The target was a DUF1566 domain-containing protein from Pseudomonadota, possibly a single domain of it. Its binding site was largely nonpolar, formed by aromatic-rich loops, adjoining strands and a short helical stretch. The binder was a 64-residue minibinder with three helices.

Target sequence: MQIGEIRETLIVARRHWNDTGVDMVAGGSYHIVNTGSWWDLFIRTDADGYDSVLSQRLFETQRRVPQAKWFAAIGTIGENDTTAFVIGRELRWSASESGRLFAYANDVYGFYFNNFGRITMRIERIR

Starting binder: SKLEELAREFAKIIIEMREKDLSYDEIGEVLAKMKKKNKKEVTDERFAEFLLLLEKQYNELIAQ

A model of the two together, with the target as the first chain:
Amino acid sequence: MQIGEIRETLIVARRHWNDTGVDMVAGGSYHIVNTGSWWDLFIRTDADGYDSVLSQRLFETQRRVPQAKWFAAIGTIGENDTTAFVIGRELRWSASESGRLFAYANDVYGFYFNNFGRITMRIERIR
Amino acid sequence: SKLEELAREFAKIIIEMREKDLSYDEIGEVLAKMKKKNKKEVTDERFAEFLLLLEKQYNELIAQ
């Protein structure tokens, strides 16, 4: 991704990995904005996600990013959960490594069947 | 159980609506209405149990 370039892509709630088409460059700075809302079964939320209802807390340790809210928009470098970082609705972020940006809704791997909708991710390289 | 029967109903709706040309908001709204109609059974206290039953019922239906 070149400096000053802007890309838009759809992040689909049902997909375990959304390929953004954006190649991050180590040391690059990016502004990422997620707009719209998506559905965790019957729960509508924006890209910041939502807090557990009472019994849902039992699954928090099984979330792909255990410390992040349900349906928080998550970014990774490659299809590698160890690189996960929380994007939410908006993030200004510097890449520590180069690679393809992937994204997903923070959920339990087995529960993607009941995810609906998509959000729009806008990625701008600042430097 | 009654919760398991509801979970199977939800799973059938998910499968059916994905096969149709409905928008994602239409699907979400239908499921939200179903939850509201069944709020005595699908409670915050039982939501984790409901999700496990839903996964089980969904997987059984798609395996047919």

All structures were modeled, so every effect on binding is a prediction and not a measurement. Each candidate was made from, and compared with, the best design so far, called the template. Edited residues always belong to the binder.

The first candidate carried Leu54→Gly, removing a helix 3 side chain that lay against target Leu41 and Phe113. Predicted affinity slipped. The glycine only grazed Phe113, and although other binder residues picked up contacts, these apparently did not replace the buried leucine. Glycine also tends to destabilize helices.

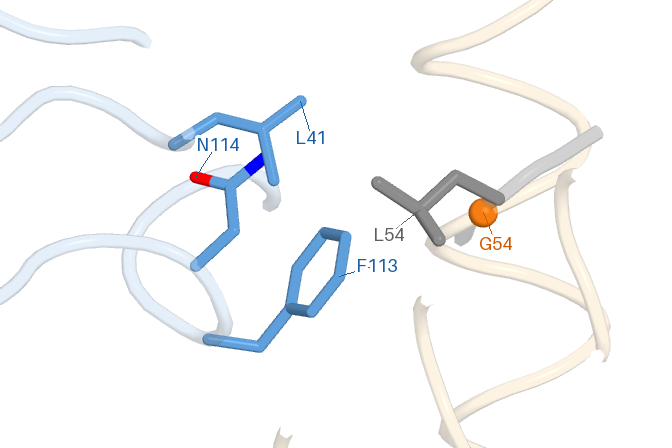
Leu54→Gly is shown near target Leu41, Phe113 and Asn114, with the old side chain gray, the new one orange and target residues blue. Throughout, dashed lines are the polar contacts of just the one model drawn; the description keeps to bonds found in a majority of the models.

Asp44→Pro altered the start of helix 3, where the aspartate touched target Val53 and hydrogen-bonded through its backbone to target Ser55. Modeled binding moved upward, and this candidate became the template. The proline kept a backbone bond to Ser55 but left Val53, while contacts shifted along the other helices. Proline suits the first turn of a helix and may have steadied the backbone facing Ser55.

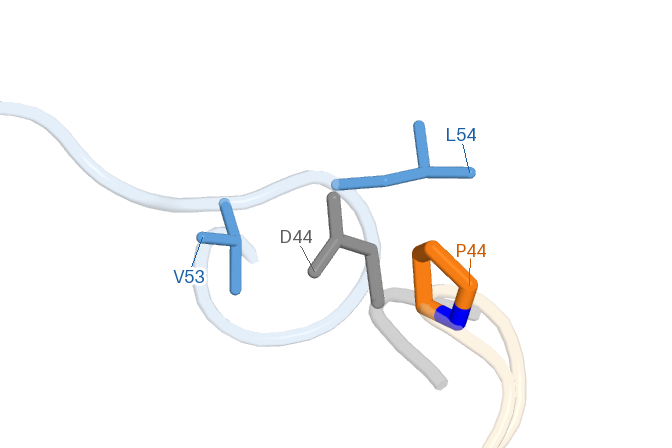
Asp44→Pro is shown with target Val53 and Leu54.

Phe47→Tyr added a hydroxyl to a helix 3 ring nestled among target Phe42, Val53 and Gln56. The edit was predicted to weaken binding greatly. No reliable pose emerged, so the cause could not be read from contacts. The hydroxyl may have been hard to accommodate in this template.

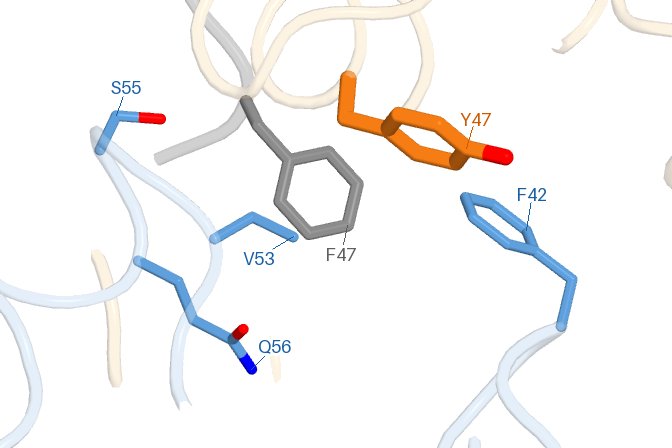
Phe47→Tyr is overlaid on the template's pose, with target Phe42, Val53, Ser55 and Gln56.

The next candidate combined Glu45→Gln and Ala48→Ser in helix 3. The glutamate rested on target Leu54, and the alanine sat against target Ser55 and Phe59, with a backbone hydrogen bond to Ser55. The candidate was expected to bind less strongly. Both new residues kept these contacts. Serine is more polar than alanine and less favorable in a helix, but the two edits could not be separated.

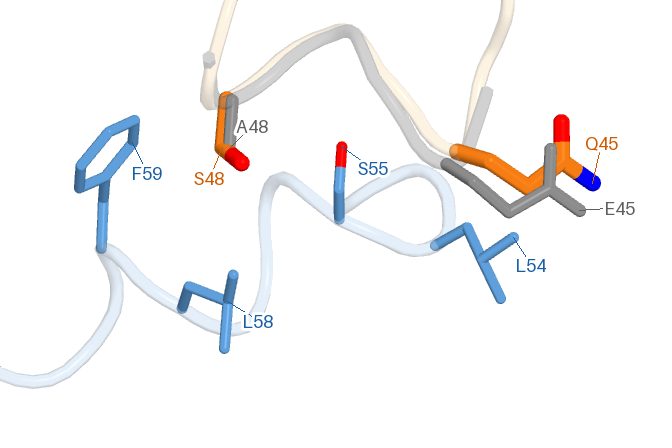
Ala48→Ser and Glu45→Gln are shown with target Leu54, Ser55, Leu58 and Phe59.

Lys35→Ala shortened a helix 2 side chain that leaned on target Phe42. The modeled complex formed far less readily. The alanine still touched Phe42, although nearby binder Asn38 no longer did. Thinner coverage of that ring may have mattered in this template, but the contacts did not account for so large a drop.

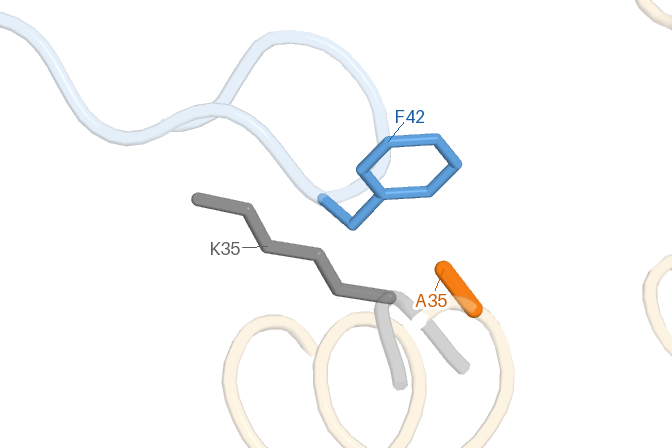
Lys35→Ala is shown with target Phe42.

Tyr24→Asp, Ala32→Leu and Phe47→Tyr were then made together. In helix 2, Tyr24 touched target Trp39 and hydrogen-bonded to the backbone of target Ser37, while Ala32 had no lasting contact. Phe47 lay among target Phe42, Val53 and Gln56. Predicted affinity climbed, and all three edits entered the template.

Asp24 met target Phe116 and Gly117, hydrogen-bonding to the latter's backbone. Leu32 reached target Phe42, and Tyr47 extended to target Leu41 and Ile43. Since Tyr47 alone had fared so poorly, one or both helix 2 edits probably compensated for it or changed how it was seated.

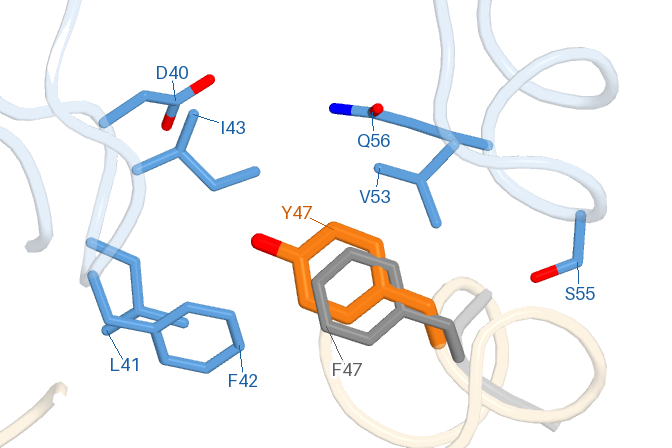
Phe47→Tyr is shown with target Leu41, Phe42, Ile43 and Gln56, among others.

Ile27→Ala and Gly28→Asp changed adjacent helix 2 positions. The isoleucine pressed against target Phe116, and the glycine only skimmed target Trp39, Leu41 and Phe42. Computed binding moved sharply downward. Ala27 lost its hold on the target. Asp28 hydrogen-bonded to Trp39 and formed a salt bridge with target Arg44, but binder Asp24 came away from Phe116 and Gly117. The new polar bonds apparently could not offset lost packing and a displaced helix.

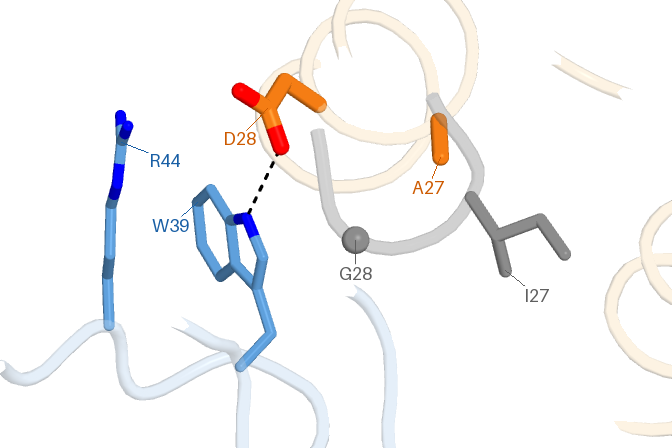
Gly28→Asp and Ile27→Ala are shown with target Trp39 and Arg44, the old binder overlaid on the new pose.

Gly28→Ala placed just a methyl group at the same position, beside target Trp39, Leu41 and Phe42. It was predicted to weaken binding greatly. The alanine touched Trp39, and binder Asp24 again lost Phe116 and Gly117. The same shift with both substitutions suggested that helix 2 approached too closely here to leave room for a side chain.

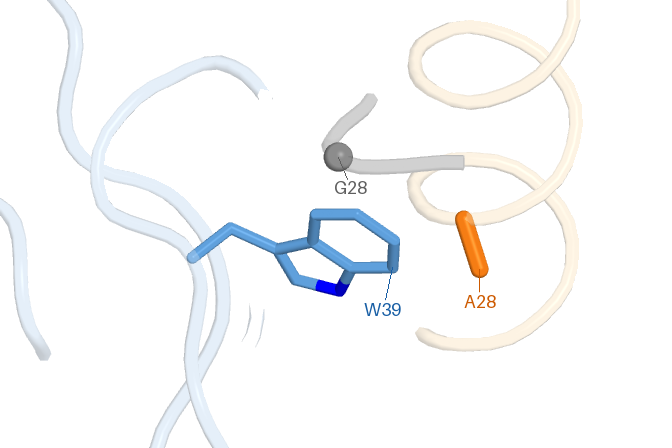
Gly28→Ala is shown with target Trp39, the old binder overlaid on the new pose.

Another candidate carried Glu29→Ser, Tyr47→Val and Leu52→Met. Glu29 lay on target Trp39, Tyr47 among target Leu41, Phe42, Ile43 and Gln56, and Leu52 on target Phe59. It was expected to bind less strongly. Met52 still met Phe59, but Ser29 scarcely reached Trp39, and Val47 kept only Gln56 and its backbone bond to target Ser55. Reduced packing at either shortened position could explain the loss.

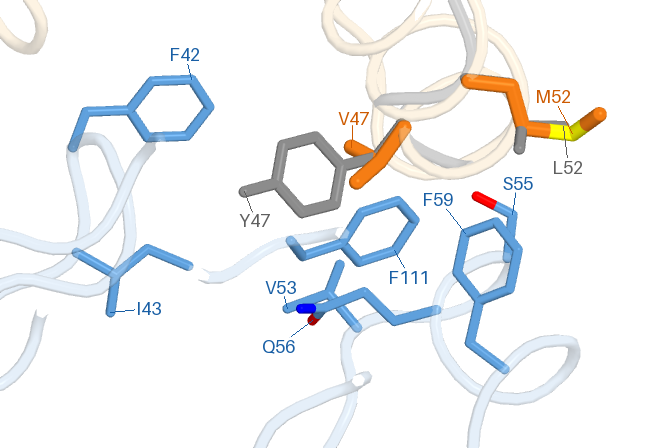
Tyr47→Val and Leu52→Met are shown with target Phe42, Ile43, Gln56 and Phe59, among others.

Arg18→Leu, Glu45→Met and Phe50→Arg came next. Arg18, in helix 1, hydrogen-bonded to the backbone of target Phe113 and Asn115 and touched target Phe116 and the like-charged Arg14. Glu45 contacted target Leu54 and Ser55, and Phe50 brushed target Leu41 and Phe42. The modeled complex formed far less readily, and no dependable pose was found. Leucine cannot make arginine's side-chain hydrogen bonds, and Arg50 would bring charge to a nonpolar patch, but no edit was isolated.

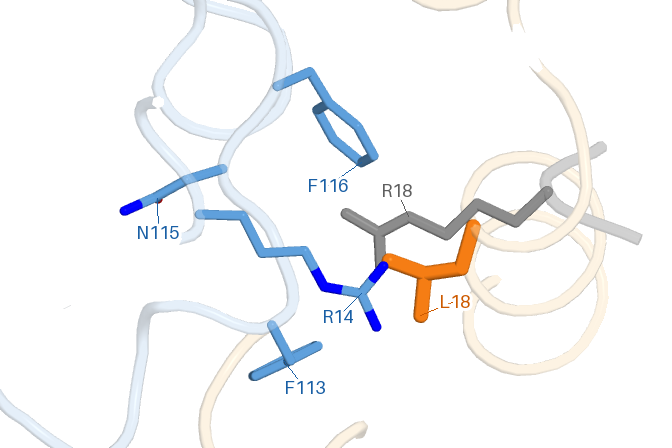
Arg18→Leu is overlaid on the template's pose, with target Arg14, Phe113, Asn115 and Phe116.

Lys35→Leu was paired with Ala48→Ser, changing residues that touched target Phe42 and target Ser55 and Phe59, respectively. Predicted affinity fell steeply. Both positions kept their partners, but binder Phe10, Asp24 and Glu29 lost packing on target Phe42, Phe116 and Trp39, in that order. Both candidates containing Ser48 had now scored below their templates, which cast suspicion on it without establishing the cause.

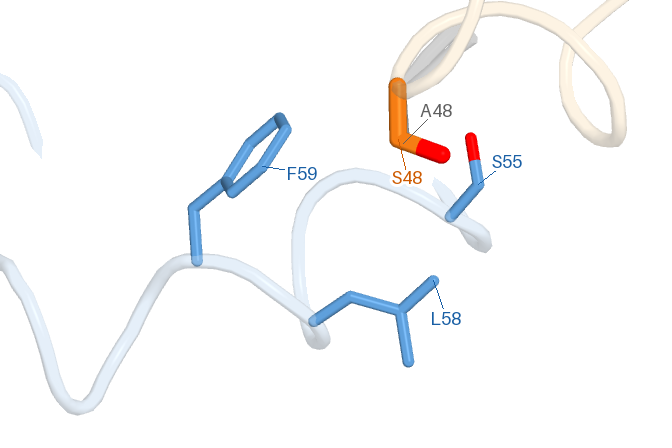
Ala48→Ser is shown with target Ser55, Leu58 and Phe59.

Tyr58→Phe removed the hydroxyl from a helix 3 ring resting on target Phe113. Modeled binding moved neither up nor down to any clear degree, and the template was retained. The phenylalanine made the same contact, suggesting that the hydroxyl contributed little.

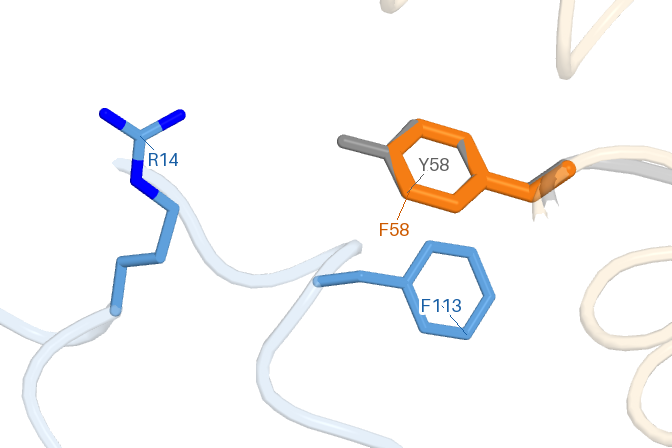
Tyr58→Phe is shown with target Arg14 and Phe113.

Ile14→Val trimmed a helix 1 residue touching target Phe116, while Val42→Met lengthened a loop residue touching target Phe42. The pair was predicted to weaken binding. Both contacts persisted, but binder Tyr47 lost target Leu41. A looser fit at either position was plausible, though the contacts gave no clear explanation.

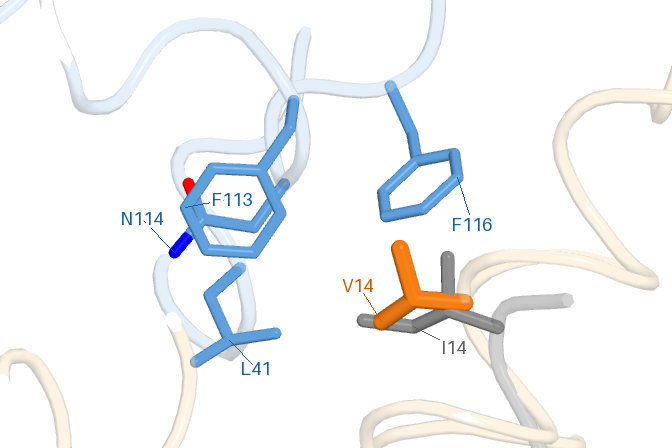
Ile14→Val is shown with target Leu41, Phe113, Asn114 and Phe116.

Leu22→His, in a loop, and Asn59→Tyr, late in helix 3, changed residues that had no stable contact with the target. The candidate was expected to bind more strongly and became the template. His22 stayed off the interface, whereas Tyr59 joined binder Tyr58 against target Phe113. This added aromatic packing was the likelier source of the gain, although neither edit was tested alone.

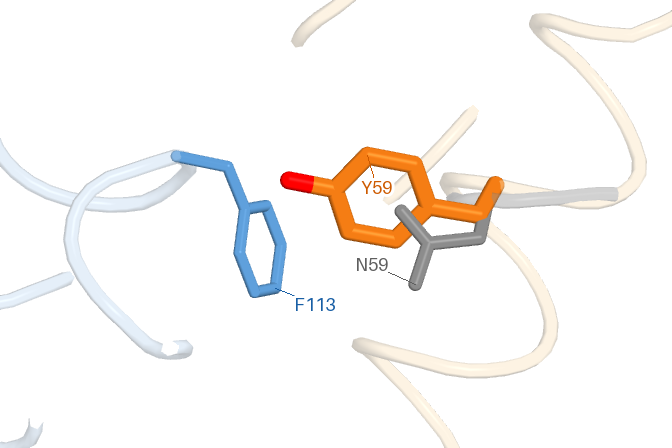
Asn59→Tyr is shown with target Phe113.

Lys35→Ala was tried again on this template, where the lysine still leaned on target Phe42. The modeled complex formed about as readily, and the edit was not kept. The alanine again touched Phe42. The contrast with the earlier large loss showed a dependence on context, perhaps because binder Leu32 now also covered that ring.

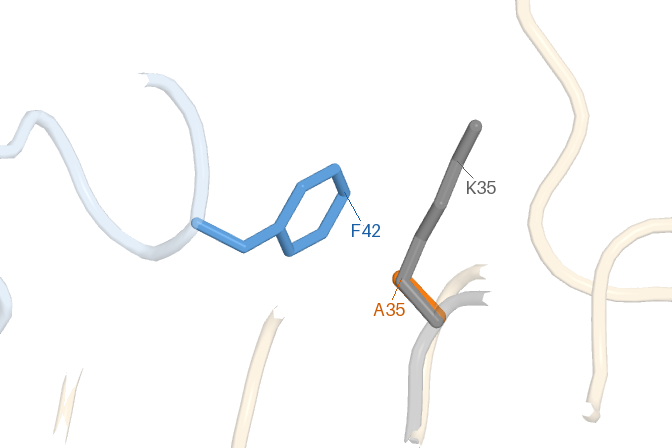
Lys35→Ala is shown with target Phe42.

Val42→Ile and Glu55→Ala changed residues that touched target Phe42 and Phe113, respectively. Predicted affinity was roughly preserved, and the template stayed. Ile42 made only marginal contact with Phe42, while Ala55 still met Phe113. The glutamate's charge therefore seemed dispensable, unless the two edits offset each other.

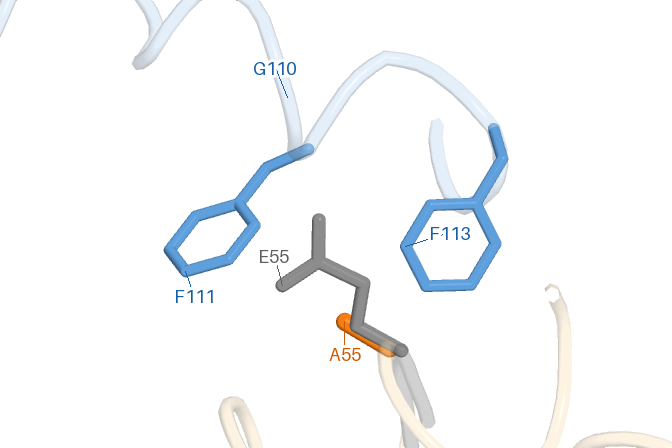
Glu55→Ala is shown with target Gly110, Phe111 and Phe113.

The best design carried Leu22→His, Tyr24→Asp, Ala32→Leu, Asp44→Pro, Phe47→Tyr and Asn59→Tyr. It was predicted to bind far better than the starting binder, with a confidently modeled interface.

Final binder: SKLEELAREFAKIIIEMREKDHSDDEIGEVLLKMKKKNKKEVTPERYAEFLLLLEKQYYELIAQ

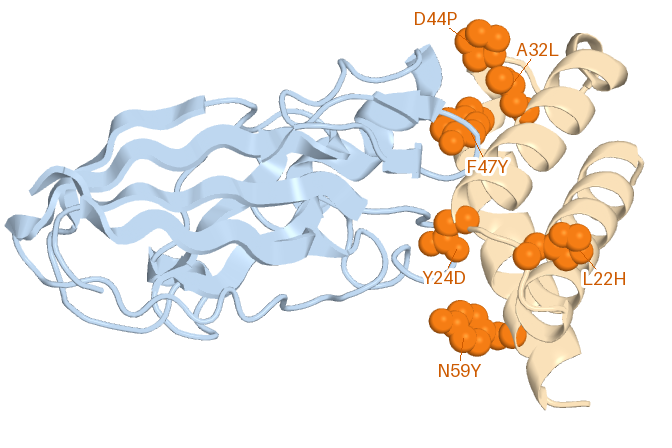
The whole final complex is shown with the target pale blue, the binder pale orange and side chains that differ from the start as orange spheres.

Overall, the predictions favored broad nonpolar coverage of the target's aromatic residues. Binder Leu54, Tyr58 and Tyr59 covered target Phe113, and phenylalanine served about as well at position 58. Binder Ile14, Ile27 and Leu31 covered target Phe116, while Leu51 and Leu52 met target Phe59. Around target Phe42, the favored arrangement included binder Leu32 and an aromatic ring at position 47, with tyrosine succeeding only alongside Asp24 and Leu32.

The favored polar contacts mostly involved backbone atoms. Binder Arg18 and Asp24 bonded to the target's Phe113–Gly117 loop, and the start of helix 3, best with Pro44, bonded to target Ser55.

The predictions argued most directly against a side chain at binder position 28 and against glycine at 54. Less certainly, because the edits came in combination, they disfavored serine at 48, smaller residues at 14, 27, 29 and 47, replacement of Arg18, and charge at 50. Binder Lys35 was safe to shorten only in the final template.